# Shaping a minibinder for a SiaC family protein

The target is a SiaC family regulatory phosphoprotein domain-containing protein from Bacteroidota.

Target sequence: MPEKLIIDSTEDTPKVIFDAENKIFQISERSLPENAIGFYESLLNWLTQYSKNPIELTIFDFKLEYFNTASAKQIAKILLILENIGKKKNVVINWYFKKEDADMLSSGTRFSKLINLNFNFAEY

Starting binder: SELEKYKRARRAIFLALLQVKDYSGIHERKPALALEMRALVHANGIDVSNATIDRAVDNVFELLFGPDYRRKQKEQQQQNQ

Predicted structure:
């Protein structure tokens, strides 16, 4: 089980909390990284290592106000790792969207049709 | 079922388009990529129409690459003339 990964947000990069001991898995705020591949590399590496011995129920929260298209590809890669975990253990995606943000809801809905995981959609 | 065939096609398209590295002119390259996706889907033995494949391509394209706002700008300019 990897040590927790905590990344504070910046104006353009999201807050990240990957803490398996406390059962917290969250990406929040905004994702507009100049180098999306570079920013998300540690997240993808962490999740790949976690996938080797995941906890019984992983509840993963996407609480993003906005993400750019480069981030969309990285989110897709995150979801594919989580899908593979879901073959062994229980994984649930909580996809949050602000009231009246039809684009964020639409993006989550499209991912839910592509990824074989249970998605919960929650307004905030 | 037809729904399951569509889902398999859309998933195959999603995985293939996720590998695209160069985004330059991606919306203008879409017709060529759609032809590649038709070939991919048929090579995987998924029996769906080309129209169904093109619809799945549109759906995945918008998710991964965003909408084609340049086309919308052209349409708005033509309406305002």
């Amino acid at each position: 089980m990897p040590e927790k990964l905590i990344i504070d947000s910046t104006e353009d990069t999201p807050k990240v909390i990957f803490d398996a001991e406390n059962k917290i898995f969250q990406i929040s705020e905004r994702s507009l990284p100049e180098n999306a591949i570079g920013f998300y590399e540690s997240l993808l590496n962490w999740l790949t290592q976690y996938s080797k011995n995941p906890i019984e129920l992983t509840i993963f929260d996407f609480k993003l106000e906005y993400f750019n298209t480069a981030s969309a590809k990285q989110i897709a890669k995150i979801l594919l790792i989580l899908e593979n975990i879901g073959k062994k253990k229980n994984v649930v995606i909580n996809w949050y969207f602000k009231k009246e943000d039809a684009d964020m809801l639409s993006s989550g809905t499209r991912f839910s049709k592509l990824i074989n995981l249970n998605f919960n959609f929650a307004e905030y | 079922s037809e729904l399951e065939k569509y889902k398999r096609a859309r998933r195959a398209i999603f995985l293939a388009l996720l590998q695209v590295k160069d985004y330059s002119g991606i919306h203008e390259r879409k017709p060529a990529l759609a032809l590649e996706m038709r070939a991919l889907v048929h090579a995987n033995g998924i029996d769906v129409s080309n129209a169904t494949i093109d619809r799945a391509v549109d759906n995945v394209f918008e998710l991964l690459f965003g909408p084609d706002y340049r086309r919308k700008q052209k349409e708005q300019q033509q309406q305002n003339q």

All structures and binding changes here are computed rather than measured, reflecting how a prediction model rates each variant's interface.

## Helix 1 and the target's L80 and E83

Problem 1. In binder helix 1, R11 forms a salt bridge with target E83 and a hydrogen bond to the backbone of target L114. What does the swap R11D do?

Solution. The design ranks far worse than the start and cannot be placed reliably on the target. Aspartate probably repels E83, and its side chain cannot donate the hydrogen bond.

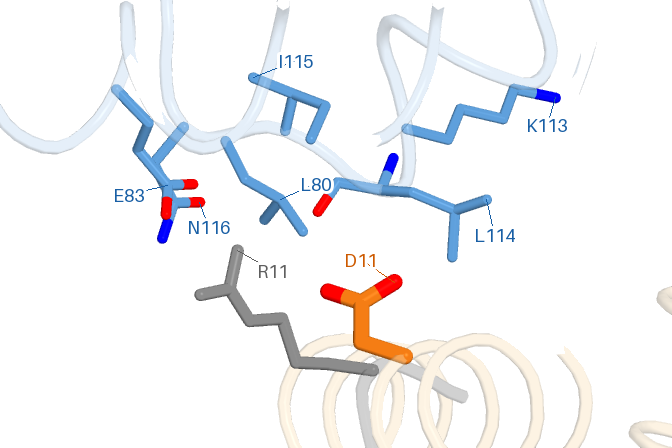
R11D overlaid on the earlier pose, with the old side chain gray, the new one orange, and target residues including E83 and L114 blue. Only one of the repeated predictions is pictured each time, with dashes for its possible hydrogen bonds; the text follows the consensus of the predictions, so the two can differ.

Problem 2. Binder L15 in helix 1 rests against target L80, while A39 in helix 2 has no lasting contact. How does L15M + A39R fare?

Solution. It ranks better and becomes the running best. M15 still meets L80, and R39 finds no steady partner. Elsewhere, binder Y23 trades its hydrogen bond to target K73 for packing against T69, binder P67 reaches target F67 and N68, and binder E62 loses its salt bridge. Neither swap can be credited alone.

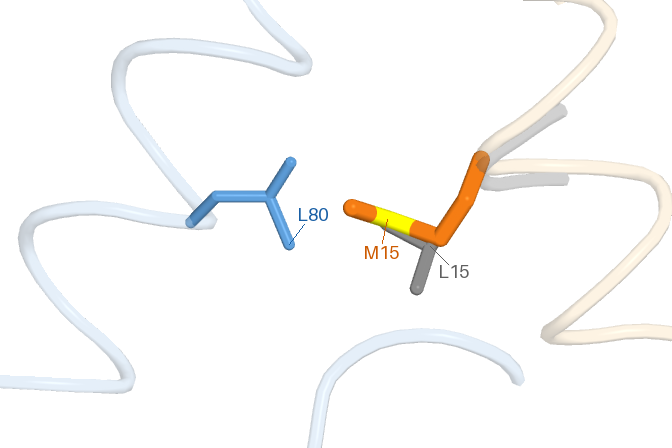
L15M beside target L80.

## Helix 3, the loop and their neighbours

Problem 3. Binder E62 in helix 3 lies against target R110. Does shortening it with E62D matter?

Solution. The ranking holds about level, so E62 stays. D62 gains a salt bridge with R110, perhaps offset by binder R70 approaching that same positive charge.

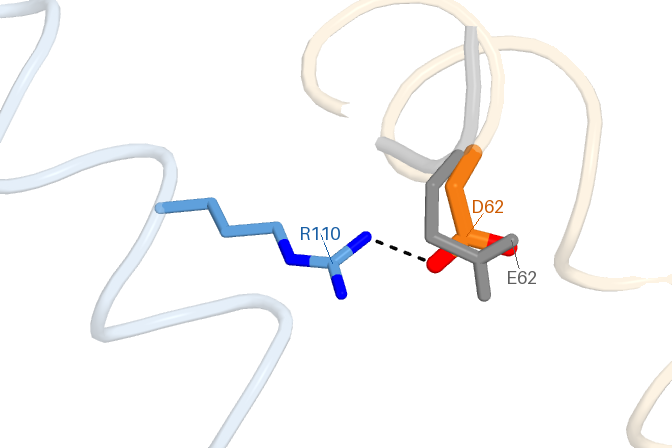
E62D beside target R110.

Problem 4. Binder loop residue Y23 touches target T69, and R70 in helix 3 forms a salt bridge with target D103. What follows from Y23F + R70P?

Solution. The predicted effect is negative. F23 shifts to target A70, P70 loses D103, and binder L18 and P67 also give up contacts. The missing charge or proline's strain on the helix could be responsible, though the swaps are not separated.

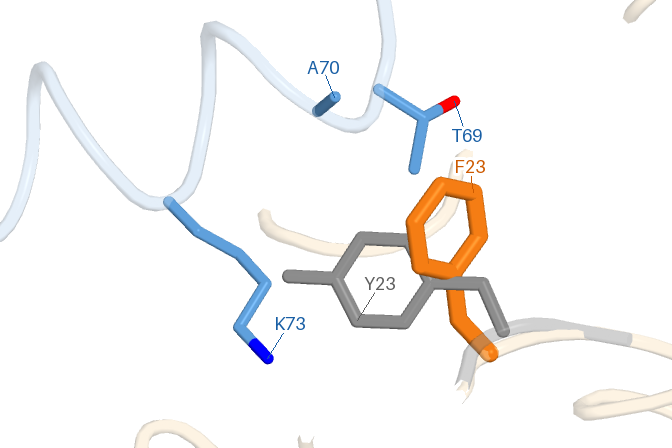
Y23F with target T69, A70 and K73.

Problem 5. Binder D68 in helix 3 hydrogen-bonds to target Y66 and T69 and touches N68. What about D68A?

Solution. This swap is expected to hurt. Alanine only grazes T69, and new contacts from binder Y23 apparently cannot replace the carboxylate's hydrogen bonds.

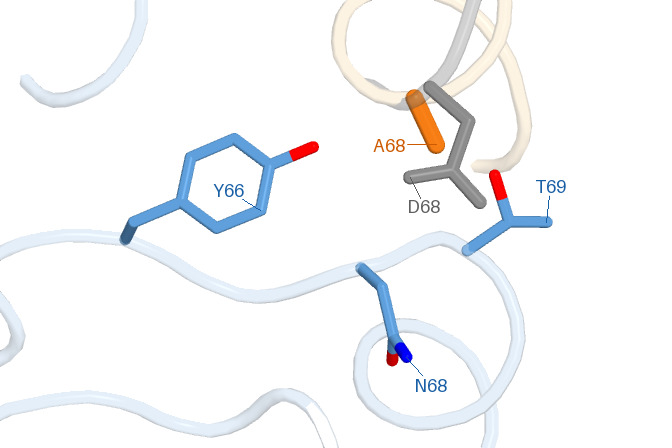
D68A with target Y66, N68 and T69.

Problem 6. Binder R11 holds target E83 and the L114 backbone, while L64 in helix 3 brushes target T69, A72 and A76. Where does R11N + L64W rank?

Solution. Far worse than the running best, with no dependable placement. As with R11D, losing arginine's reach and charge is a plausible cause, but the bulky tryptophan may contribute.

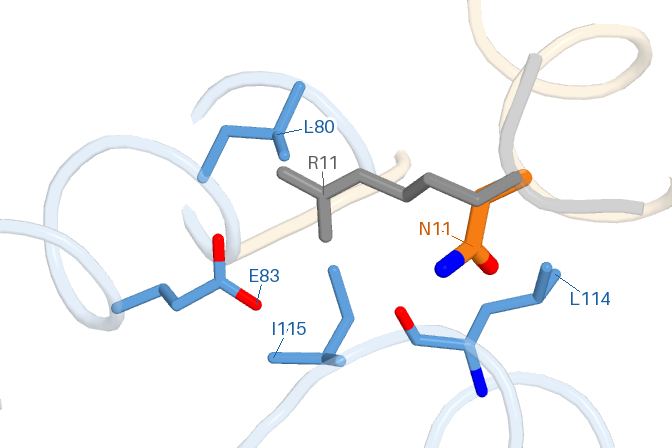
R11N overlaid on the earlier pose, near target E83 and L114.

Problem 7. Binder R70 pairs with target D103. What happens with R70W alone?

Solution. The predicted effect is strongly negative. Tryptophan makes no lasting target contact. Both replacements tried here lose D103, suggesting that the charge pair matters.

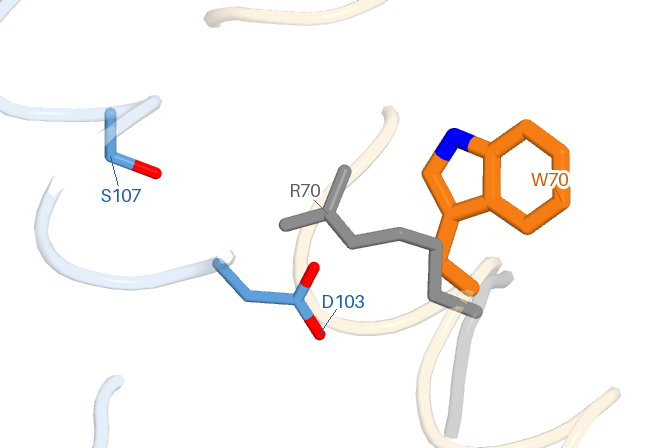
R70W with target D103 and S107.

Problem 8. Binder P67 in helix 3 sits against target F67 and N68. How does P67A compare?

Solution. It is expected to help and joins the running best. A67 keeps the packing with N68 but not F67. The gain may come from the backbone, since alanine suits a helix and has the amide hydrogen that proline lacks.

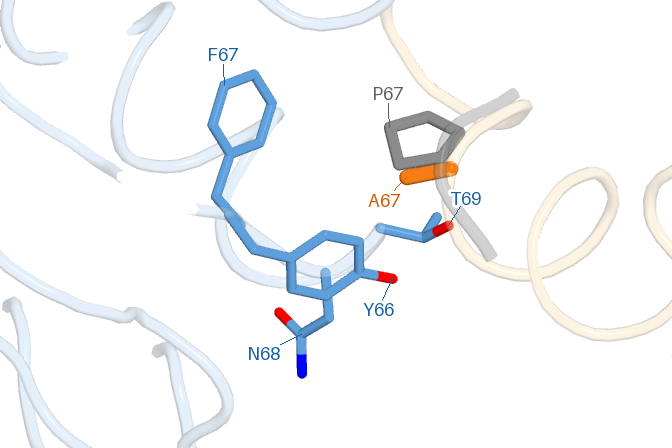
P67A with target Y66, F67, N68 and T69.

## The surfaces around target R110 and K73

Problem 9. In binder helix 3, L63 nestles against target S107, R110 and F111, and F65 touches target T69. What does L63F + F65N do?

Solution. The pair ranks far worse. F63 adds target L114 and N65 hydrogen-bonds to target K73, but the backbones of binder L18 and V20 lose their bonds to K73. Either crowding by the ring or competition for K73 might explain this.

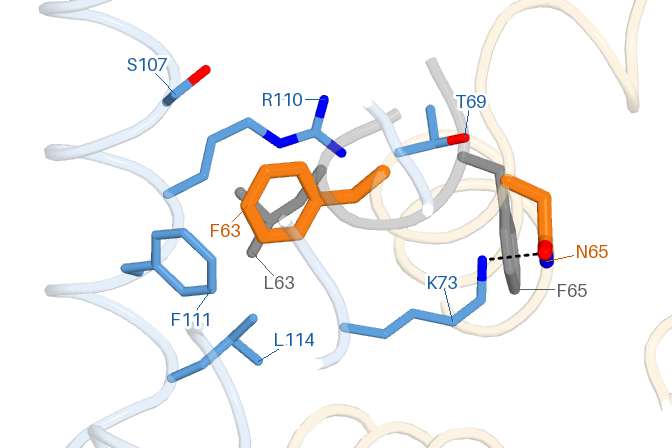
L63F + F65N with target T69, K73, S107, R110, F111 and L114.

Problem 10. Binder N59 in helix 3 touches target R110. What is the effect of N59F?

Solution. The design ranks better and is the new running best. F59 lies against target R110, K113 and L114, and its backbone hydrogen-bonds to R110. The ring probably suits the leucine and the nonpolar stems of the two charged residues.

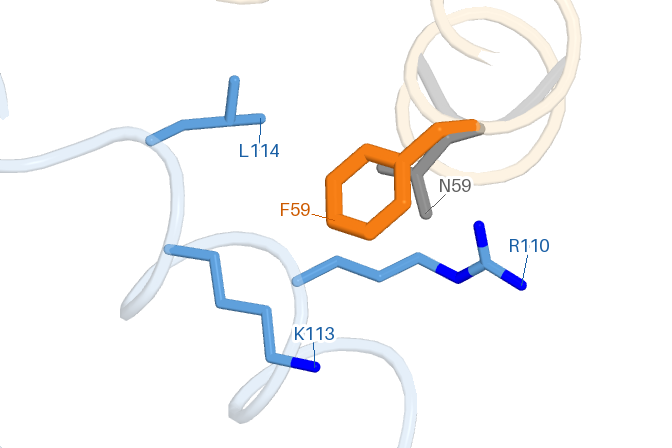
N59F with target R110, K113 and L114.

Problem 11. Binder L63 sits among target S107, R110 and F111. How does L63K fare?

Solution. It is expected to hurt badly, and the model finds no convincing complex. Lysine likely puts a positive charge into a largely nonpolar spot next to R110.

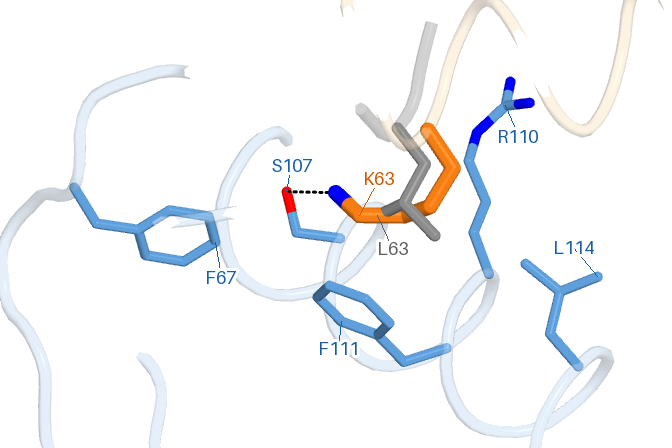
L63K with target residues including S107, R110 and F111.

Problem 12. Binder M15 touches target L80, and binder F59 covers target R110, K113 and L114. What if M15L + F59N restores the starting residues?

Solution. The design ranks worse. L15 still meets L80, whereas N59 hardly reaches R110. That points to the lost ring, although a contribution from methionine remains possible.

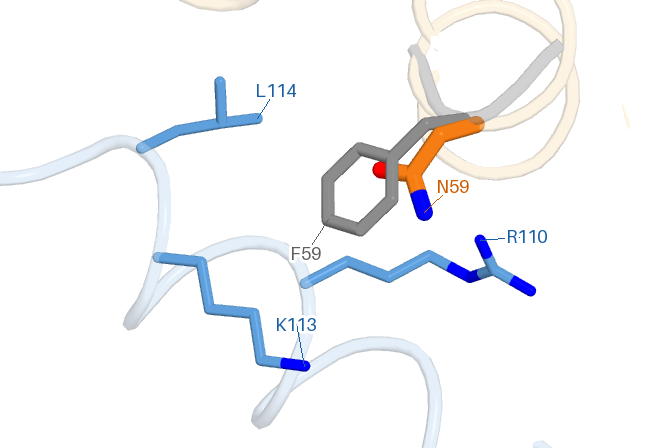
F59N with target R110, K113 and L114.

Problem 13. Binder L18 in helix 1 contacts target K73 and A76, with a backbone hydrogen bond to K73. Binder Y23 touches target T69. What comes of L18F + Y23R?

Solution. The predicted effect is negative. F18 leaves K73 and lies against target A76, K77 and L80, while R23 has no steady partner. Losing the hold on K73 may matter, but either swap could be the cause.

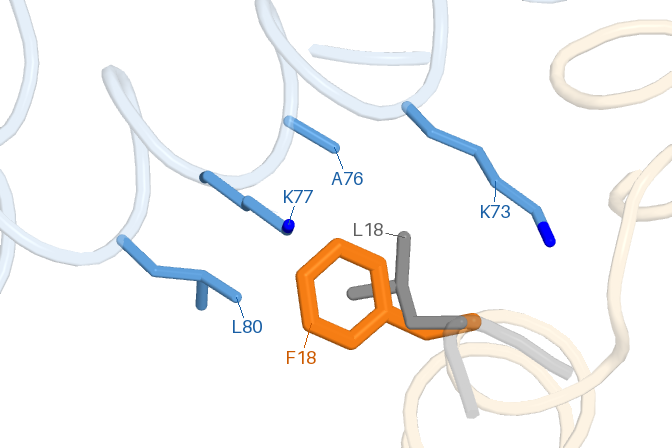
L18F with target K73, A76, K77 and L80.

## Polar contacts around the interface

Problem 14. Binder Y23 leans on target T69. Does trimming it with Y23S matter?

Solution. The ranking scarcely moves, and Y23 stays. Serine only skims target K73, and binder L18 loses its backbone bond there. Neither the ring nor that single bond seems essential.

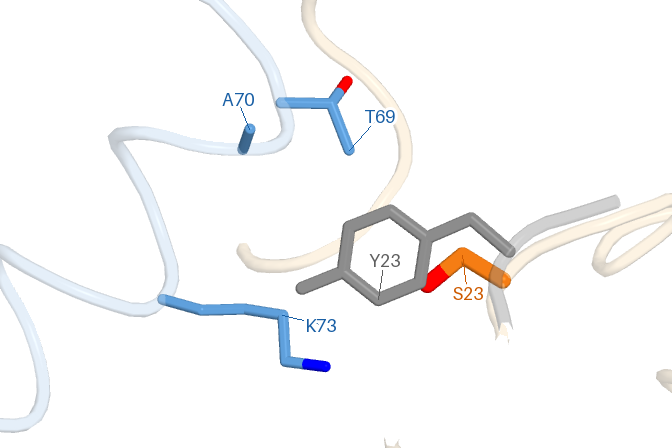
Y23S with target T69, A70 and K73.

Problem 15. Binder loop residue K21 lightly brushes target K73. What does reversing its charge with K21E do?

Solution. The predicted effect is neutral, and the swap is not kept. E21 is just as marginal a contact, probably too loose for opposite charges to help.

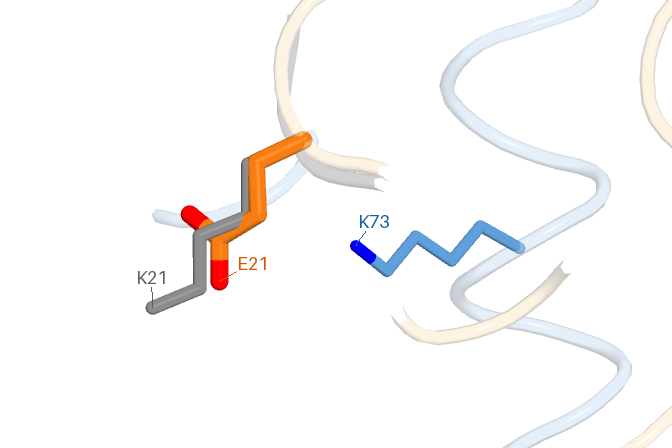
K21E beside target K73.

Problem 16. Binder R10 in helix 1 hydrogen-bonds to the backbone of target K113 and touches L114. Where does R10Q rank?

Solution. About level with the running best, which stands. Q10 loses the bond and only grazes L114, but binder V60 now meets that leucine, perhaps compensating.

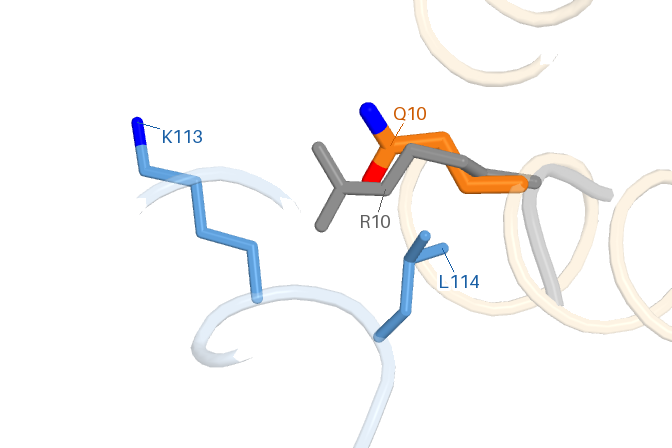
R10Q with target K113 and L114.

Problem 17. Binder R10 contacts target K113 and L114, while binder D68 hydrogen-bonds to target Y66 and T69. How does R10W + D68M compare?

Solution. It ranks far worse. W10 makes little contact, M68 touches T69 without the hydrogen bonds, and binder K74 loses its salt bridge to target D103. Given D68A and R10Q, losing aspartate is the likelier cause, though tryptophan is untested alone.

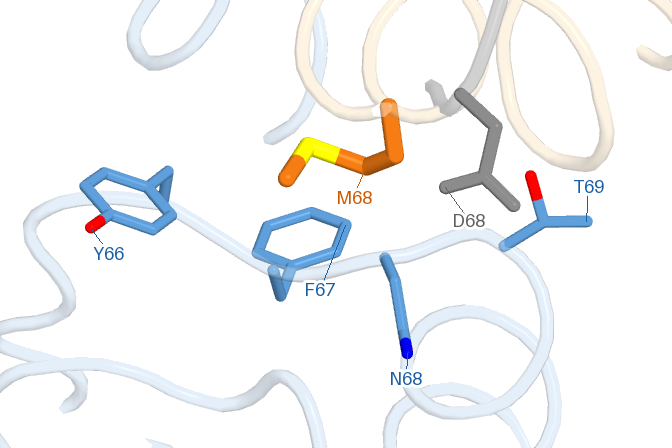
D68M with target Y66, F67, N68 and T69.

Problem 18. Binder E62 still lies against target R110. What does E62D do with F59 and A67 now in the binder?

Solution. Again the ranking is essentially unchanged, and E62 stays. D62 adds a salt bridge to R110, and the contacts do not explain why this brings no gain.

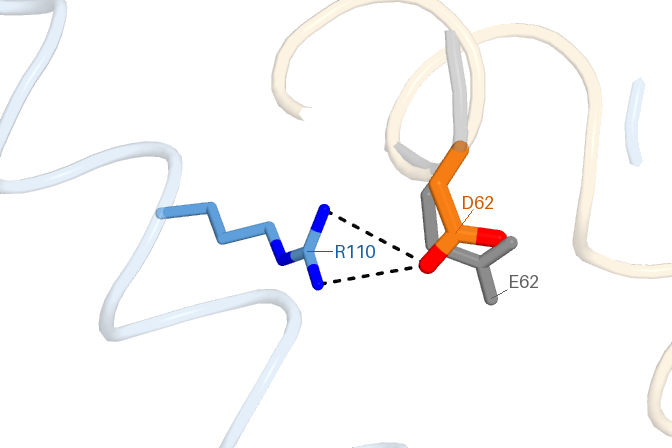
E62D beside target R110.

## What the target wants

The overall best is design 10, which carries L15M + A39R + N59F + P67A. It ranks far better than the start, and its interface is predicted with confidence.

Final binder: SELEKYKRARRAIFMALLQVKDYSGIHERKPALALEMRRLVHANGIDVSNATIDRAVDFVFELLFGADYRRKQKEQQQQNQ

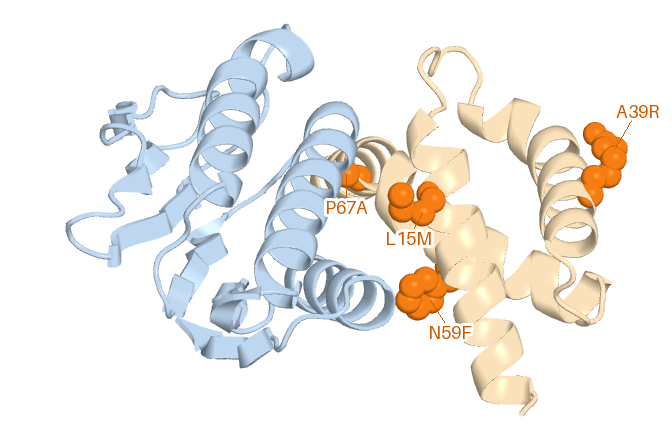
The final complex, with the target pale blue, the binder pale orange, and side chains that differ from the start as orange spheres.

The predictions favor nonpolar packing from binder helices 1 and 3. F14, never varied, joins M15 and L18 along target A76, L80 and their neighbours. An aromatic ring at binder position 59 and leucine at 63 cover the region from target S107 to L114. Alanine is preferred to proline at binder position 67, where its backbone hydrogen-bonds to target Y66 in the final model.

Around this packing, the favored polar anchors are arginine at 11 for target E83 and the L114 backbone, aspartate at 68 for target Y66 and T69, and arginine at 70 for target D103. Binder positions 10, 21, 23 and 62 tolerate the single swaps tried, and an extra salt bridge need not improve predicted binding. The predictions argue against removing the anchors or placing lysine at 63. Less certainly, because the evidence comes from paired swaps, they also disfavor enlarging binder L18 or L63 to phenylalanine.